The target is an addiction module protein from Cyanobacteriota.

Target sequence: MTQISPQTIYDNLEFIDRIDIAQSAAYRQLAVEALADPELSLEWRKAIADRLNQANNELTIHLVEEDSY

Starting binder sequence: SPEAEVELLVYLFKAALPNLVVDGLVGSGSPPAETLARYRRVFAALIAEARRRDPDSEPYVREMQRLQAEAEREFHRAVRERLAQ

A model of the two together, with the target as the first chain:
């Protein structure tokens, strides 16, 4: 059985704005599930949430700037 | 403190909410009902944890539940719009 580490979940969110929408959705789903995972420390859950929020905000800002043309 | 822990759980909950709506807009690779069920498990788990950590968490729980209802309405609207195209 393969388990995804919190480090991997966290690191994958770094690429969320540089990969296709389908892969981005898969990475976001893993991160969202980690937020409610009682086996992860609150510290890891917060770190993942911080990056998830940052990635979502950057994506929104990036799309707006790209559409300004 | 128990209250600080609950505030953190609310933060985690709020971080999850936009992802439900995005998955409705662009699709998640799963049927919409299955997608919603997966998110509902996350939301329920966070609410249950908040109640376990602080018996006085009900004001925070009510806020989480209100935000969830809003996000679910937006999810259903997004799915309808995507499928109508």
């Amino acid at each position: 059985m393969t388990q995804i580490s919190p480090q991997t979940i966290y690191d994958n969110l770094e690429f969320i704005d540089r990969i296709d929408i389908a892969q981005s959705a898969a990475y976001r789903q893993l991160a969202v599930e980690a937020l409610a995972d009682p086996e992860l420390s609150l510290e890891w859950r917060k770190a993942i949430a911080d990056r998830l929020n940052q990635a979502n905000n950057e994506l929104t800002i990036h799309l707006v700037e790209e559409d300004s043309y | 403190s128990p209250e600080a822990e609950v505030e953190l759980l609310v933060y985690l909950f709020k971080a999850a909410l936009p992802n439900l709506v995005v998955d409705g807009l662009v699709g998640s690779g799963s049927p919409p009902a299955e997608t919603l069920a997966r998110y509902r498990r996350v939301f329920a788990a966070l609410i249950a944890e908040a109640r376990r950590r602080d018996p006085d968490s009900e004001p925070y729980v009510r806020e989480m539940q209100r935000l969830q209802a809003e996000a679910e309405r937006e999810f259903h609207r997004a799915v309808r719009e995507r499928l109508a195209q």

All structures here are computed, and each change in binding is a prediction of how a variant's interface fares, not a measurement.

## Variant 1: positions 9 and 46

With the starting binder as parent, what comes of glutamate in place of Leu9 and threonine in place of Leu46?

The pair is expected to hurt, so the parent stays. Position 9 only grazes the target either way. The binder's Leu46 rests against target Ala36, which the shorter threonine no longer reliably reaches, and binder Glu49 loses its salt bridge to target Arg45. Either loss could contribute.

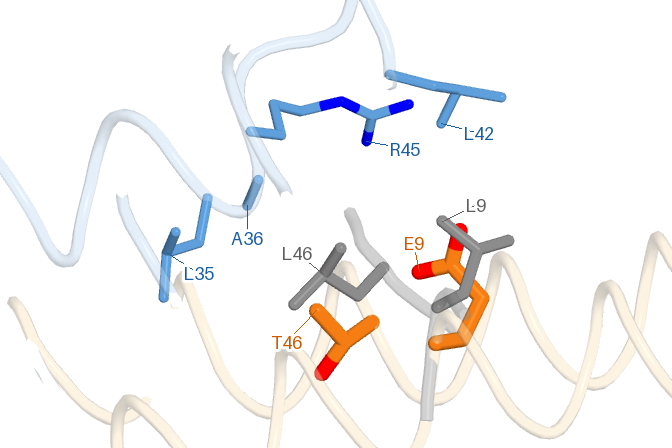
Thr46 and Glu9 with target Leu35, Ala36, Leu42 and Arg45, showing old side chains in gray, new ones in orange and target residues in blue. Dashes in these pictures mark polar contacts in a single prediction; the discussion ignores those that don't recur across predictions.

## Variant 2: positions 39 and 53

What if the binder has phenylalanine in place of Tyr39 and glutamate in place of Arg53?

Predicted binding is about the same, and the parent is kept. Either ring touches target Val32, suggesting that the hydroxyl is dispensable. Glu53 removes a positive charge near target Arg45 but finds no lasting partner.

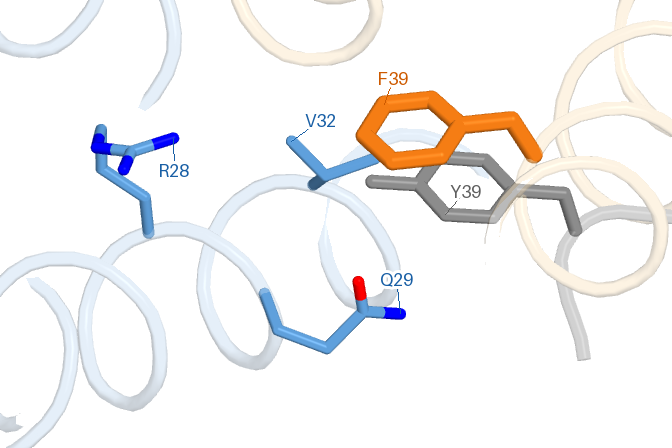
Phenylalanine in place of Tyr39, with target Arg28, Gln29 and Val32.

## Variant 3: positions 5 and 11

How does the binder fare with aspartate in place of Glu5 and arginine in place of Tyr11?

This combination is expected to help, and it becomes the parent. Tyr11 lies against target Ala49 and hydrogen-bonds to Asp50 and Asn53, whereas arginine forms a salt bridge with Asp50, close to the like-charged Lys46. Asp5 just brushes target Leu42. Elsewhere, binder Asp23, Arg38 and Tyr39 engage target Gln29, so the gain cannot be assigned to the salt bridge alone.

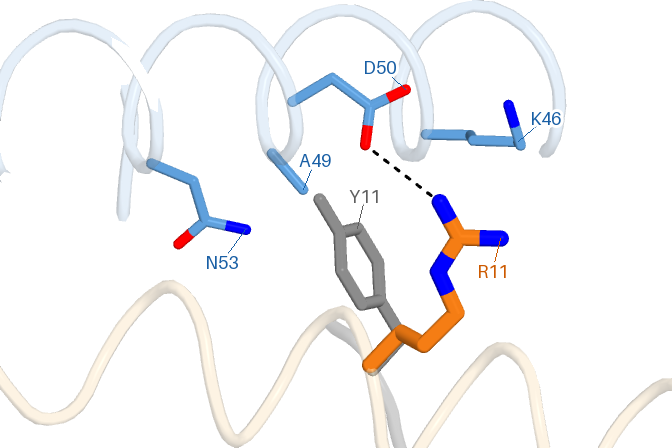
Arginine in place of Tyr11, with target Lys46, Ala49, Asp50 and Asn53.

## Variant 4: positions 23 and 49

What follows from serine in place of Asp23 and tryptophan in place of Glu49?

They are expected to hurt badly and are dropped. The binder's Asp23 pairs with target Arg28, and its Glu49 with target Arg45. Serine merely skims target Ala25, while tryptophan spreads over Ala36, Pro38 and Arg45. The ring's added contact apparently cannot make up for leaving these arginines without their acidic partners.

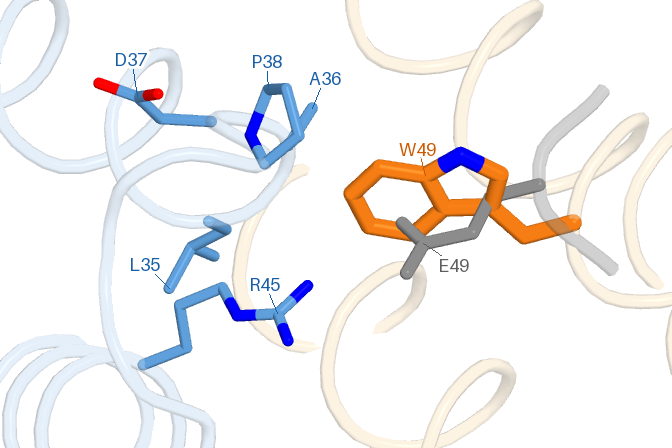
Tryptophan in place of Glu49, with target Leu35, Ala36, Asp37, Pro38 and Arg45.

## Variant 5: positions 9 and 38

What do lysine in place of Leu9 and serine in place of Arg38 do?

The parent stands, as these mutations are expected to hurt. Binder Arg38 hydrogen-bonds to target Gln29 and forms a salt bridge with Glu33; serine is too short and uncharged to do the same. That seems the likelier cause, though Lys9 also brings a positive charge to the fringe of target Arg45.

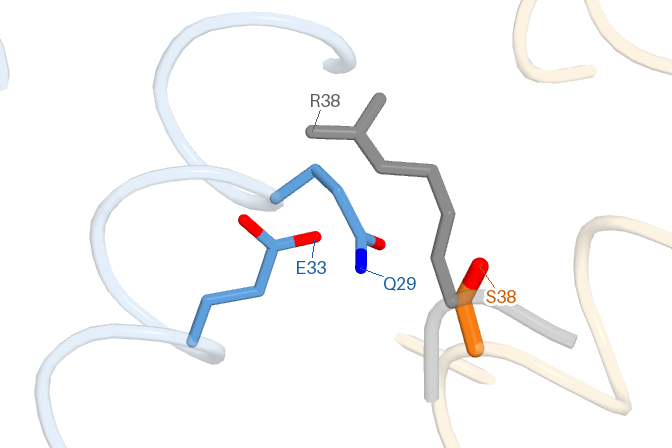
Serine in place of Arg38, with target Gln29 and Glu33.

## Variant 6: positions 16 and 46

How about leucine in place of Ala16, with threonine in place of Leu46?

This variant is expected to hurt a great deal and is set aside. Leu16 keeps alanine's contact with target Val32 and extends to Leu35, but the binder's Leu12 loses touch with that same Leu35, which hints at crowding. Thr46 again makes little contact with target Ala36.

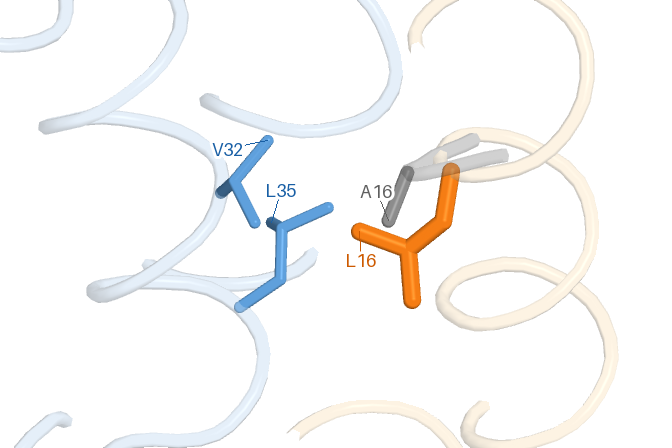
Leucine in place of Ala16, with target Val32 and Leu35.

## Variant 7: positions 18 and 26

What happens with glycine in place of Pro18 and arginine in place of Val26?

Together they are expected to help, making this the new parent. Valine hardly reaches target Ile21, while arginine's long side chain lies against Ile21 and Leu59, despite the nearby positive charge of target Arg28. Glycine gives up proline's contact with target Asn56, but the neighboring binder Asn19 gains contact with target Arg28 and Leu52. Removing a proline may let the first helix settle differently, so either mutation could be responsible.

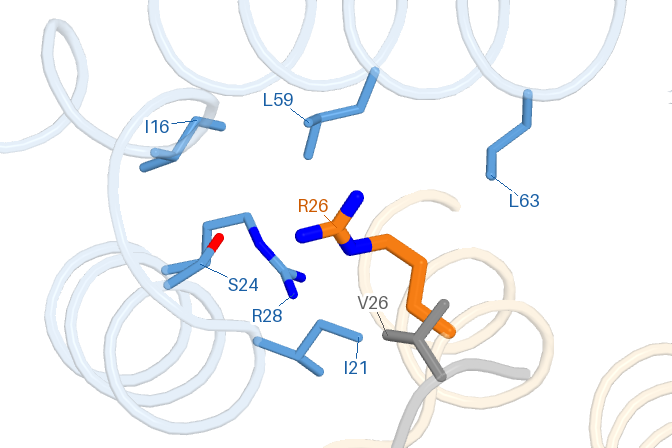
Arginine in place of Val26, with target Ile16, Ile21, Ser24, Arg28, Leu59 and Leu63.

## Variant 8: positions 26 and 39

What is the effect of proline in place of Arg26 and phenylalanine in place of Tyr39?

The change is expected to hurt and is not kept. Proline loses the contact with target Ile21 and Leu59, and it generally suits helices poorly. Phe39 still meets target Val32 and appeared tolerated in variant 2, which makes proline the likelier cause.

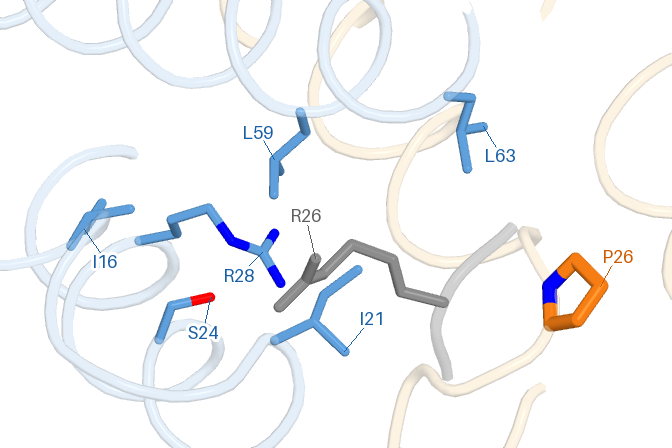
Proline in place of Arg26, with target Ile16, Ile21, Ser24, Arg28, Leu59 and Leu63.

## Variant 9: positions 12 and 46

Suppose the binder carries glutamine in place of Leu12 and arginine in place of Leu46: how does it do?

These mutations are expected to hurt severely, and the parent remains. Gln12 still touches target Leu35 but loses Arg45. Arg46 reaches target Ala36 while placing its charge near target Arg45. Polar groups probably suit this largely nonpolar patch poorly, and repulsion may add to the cost.

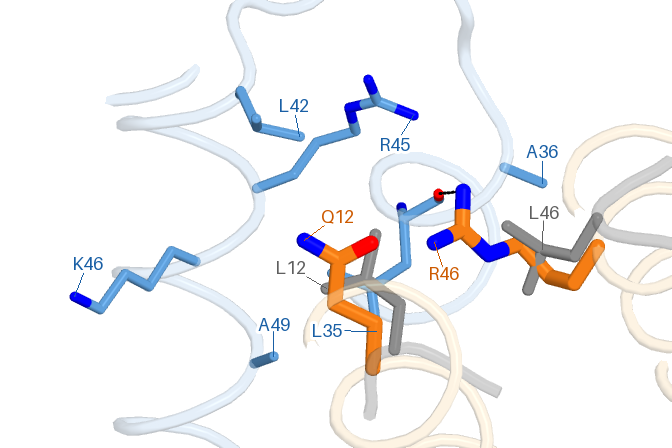
Glutamine in place of Leu12 and arginine in place of Leu46, with target Leu35, Ala36, Leu42, Arg45, Lys46 and Ala49.

## Variant 10: positions 22 and 26

What results from aspartate in place of Val22 and leucine in place of Arg26?

This pair is expected to hurt, so it goes no further. Leu26 only brushes target Ile21 and Arg28, suggesting that reach matters here more than greasiness. Asp22 keeps valine's contact with target Asn56 but also sets a charge against the nonpolar target Leu59, another possible cost.

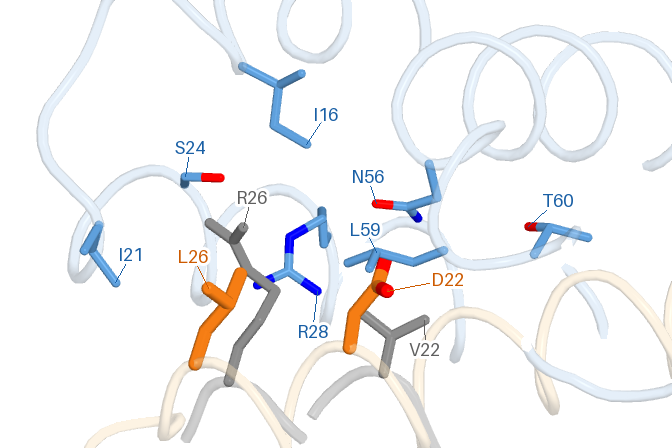
Leucine in place of Arg26 and aspartate in place of Val22, with target Ile16, Ile21, Ser24, Arg28, Asn56, Leu59 and Thr60.

## Variant 11: positions 8 and 23

How do arginine in place of Leu8 and asparagine in place of Asp23 compare with the parent?

They are expected to hurt and are discarded. Binder Leu8 nestles against target Leu42 and Lys46, whereas arginine scarcely meets Leu42. Asparagine resembles aspartate in shape but lacks its charge, and the salt bridge to target Arg28 disappears. Binder Arg11 also lets go of target Asp50.

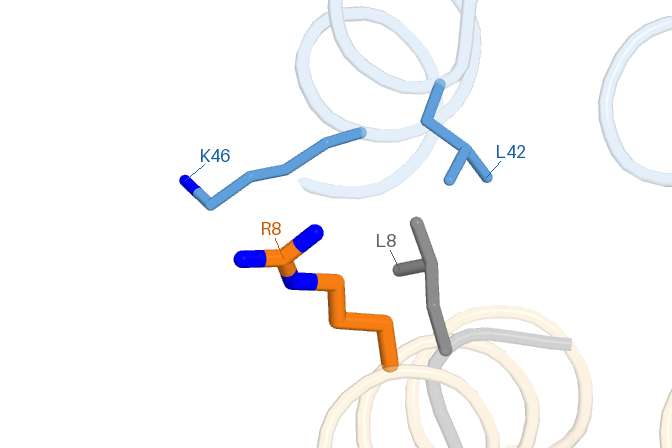
Arginine in place of Leu8, with target Leu42 and Lys46.

## Variant 12: positions 19 and 46

What about tyrosine in place of Asn19 and phenylalanine in place of Leu46?

The larger side chains are expected to hurt, leaving the parent unchanged. Tyr19 trades asparagine's hydrogen bonds with target Arg28 and Asn56 for bonds to the backbone of Leu52 and Asn56. Phe46 touches target Leu35 as well as Ala36. Meanwhile, binder Leu12 and Ala15 lose target Leu35 and Ala49, respectively, so the rings may be propping the surfaces apart.

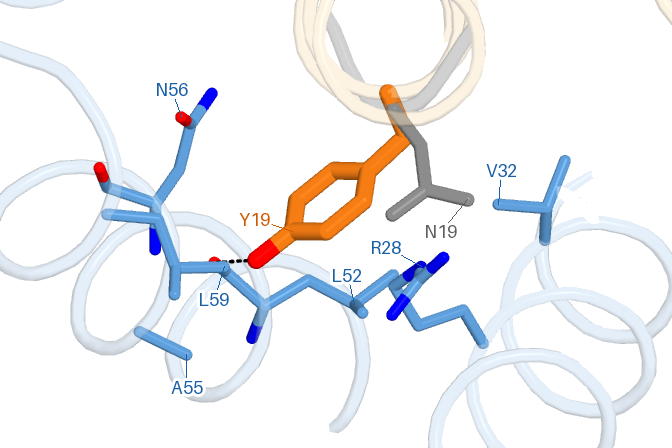
Tyrosine in place of Asn19, with target Arg28, Val32, Leu52, Ala55, Asn56 and Leu59.

## Variant 13: positions 12 and 49

What comes of asparagine in place of Leu12 and tyrosine in place of Glu49?

This variant is expected to hurt heavily and is not carried forward. Asn12 touches target Leu35 and Ala49 but offers less nonpolar surface than leucine. Tyr49 hydrogen-bonds to target Arg45 without balancing its charge. The result echoes variants 4 and 9, though neither position is tested alone.

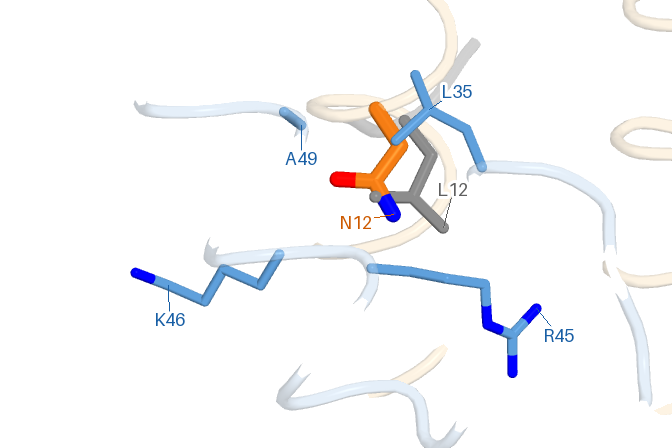
Asparagine in place of Leu12, with target Leu35, Arg45, Lys46 and Ala49.

## Variant 14: positions 11 and 28

What happens when the binder has glutamine in place of Arg11 and threonine in place of Ser28?

The pair is expected to make little difference, and the parent is retained. Gln11 gives up the salt bridge to target Asp50 but also removes the like charge beside Lys46; these effects may cancel. Thr28, in a binder loop, fits more closely against target Ala25 without evident benefit.

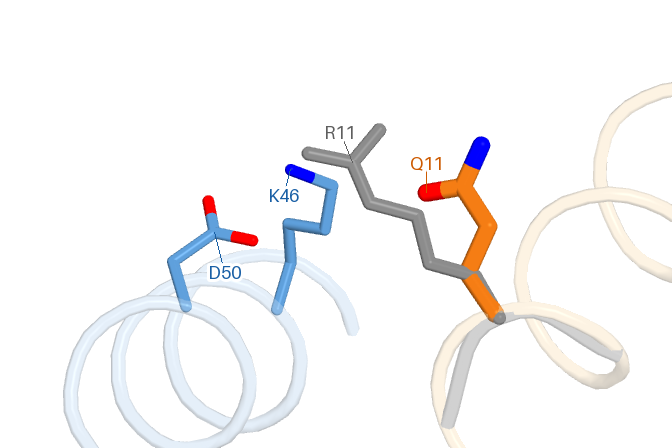
Glutamine in place of Arg11, with target Lys46 and Asp50.

## Variant 15: positions 19 and 53

What do lysine in place of Asn19 and valine in place of Arg53 bring?

They are expected to hurt greatly, so the parent holds. Lys19 still lies against target Arg28, Val32 and Leu52, but it loses the hydrogen bonds to Arg28 and Asn56 and puts a positive charge beside Arg28. Val53 loses contact with target Leu42. Since replacing binder Arg53 appeared tolerated in variant 2, lysine is the stronger suspect.

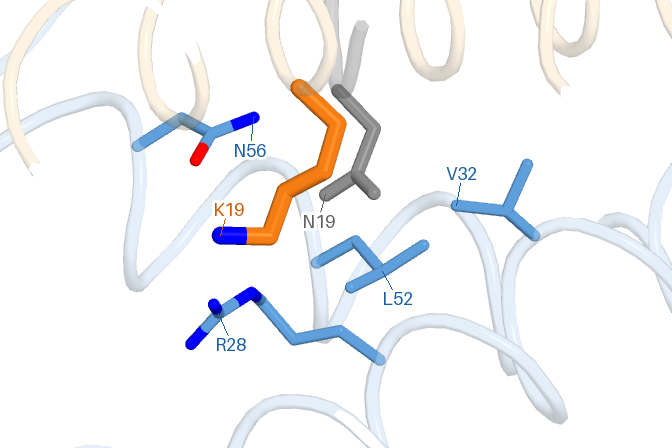
Lysine in place of Asn19, with target Arg28, Val32, Leu52 and Asn56.

## Variant 16: positions 5 and 11

How does the binder do with leucine in place of Asp5 and leucine in place of Arg11?

Binding is expected to stay much the same, and the parent is kept. Leu5 sits more firmly against target Leu42, while Leu11 only grazes target Lys46. Again the salt bridge to target Asp50 seems dispensable, so the contacts leave the gain in variant 3 unexplained.

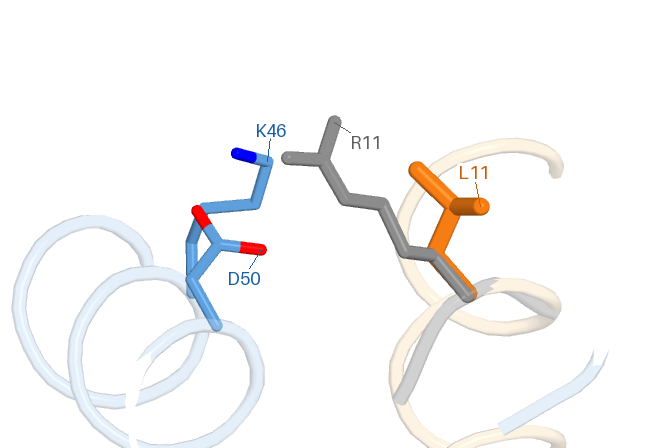
Leucine in place of Arg11, with target Lys46 and Asp50.

## The resulting design

The best design is variant 7, which carries Asp5, Arg11, Gly18 and Arg26. Its interface is confidently modelled, and it is predicted to bind better than the starting binder.

Final sequence: SPEADVELLVRLFKAALGNLVVDGLRGSGSPPAETLARYRRVFAALIAEARRRDPDSEPYVREMQRLQAEAEREFHRAVRERLAQ

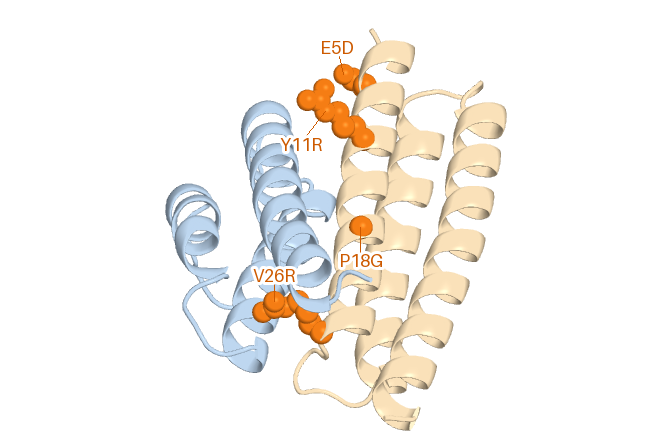
The whole final complex, with the target in pale blue, the binder in pale orange and side chains that differ from the start as orange spheres.

## What the target wants

Because the mutations come in pairs, preferences at single positions are inferences. The predictions favor leucines at binder positions 8, 12 and 46, covering target Leu42, Leu35 and Ala36, and a small residue at binder position 16. They favor the binder's acidic Asp23 and Glu49 opposite target Arg28 and Arg45, and its compact, neutral Asn19 hydrogen-bonding to target Arg28 and Asn56. Long side chains appear useful at binder position 26, where arginine reaches target Ile21 and Leu59, and at 38, beside target Gln29.

Binder positions 5 and 11 look permissive, and either tyrosine or phenylalanine seems to serve at 39. The predictions argue against polar replacements for the interface leucines, loss of the acidic partners, extra bulk at binder positions 16, 19 and 46, a positive charge at 19, and proline at 26.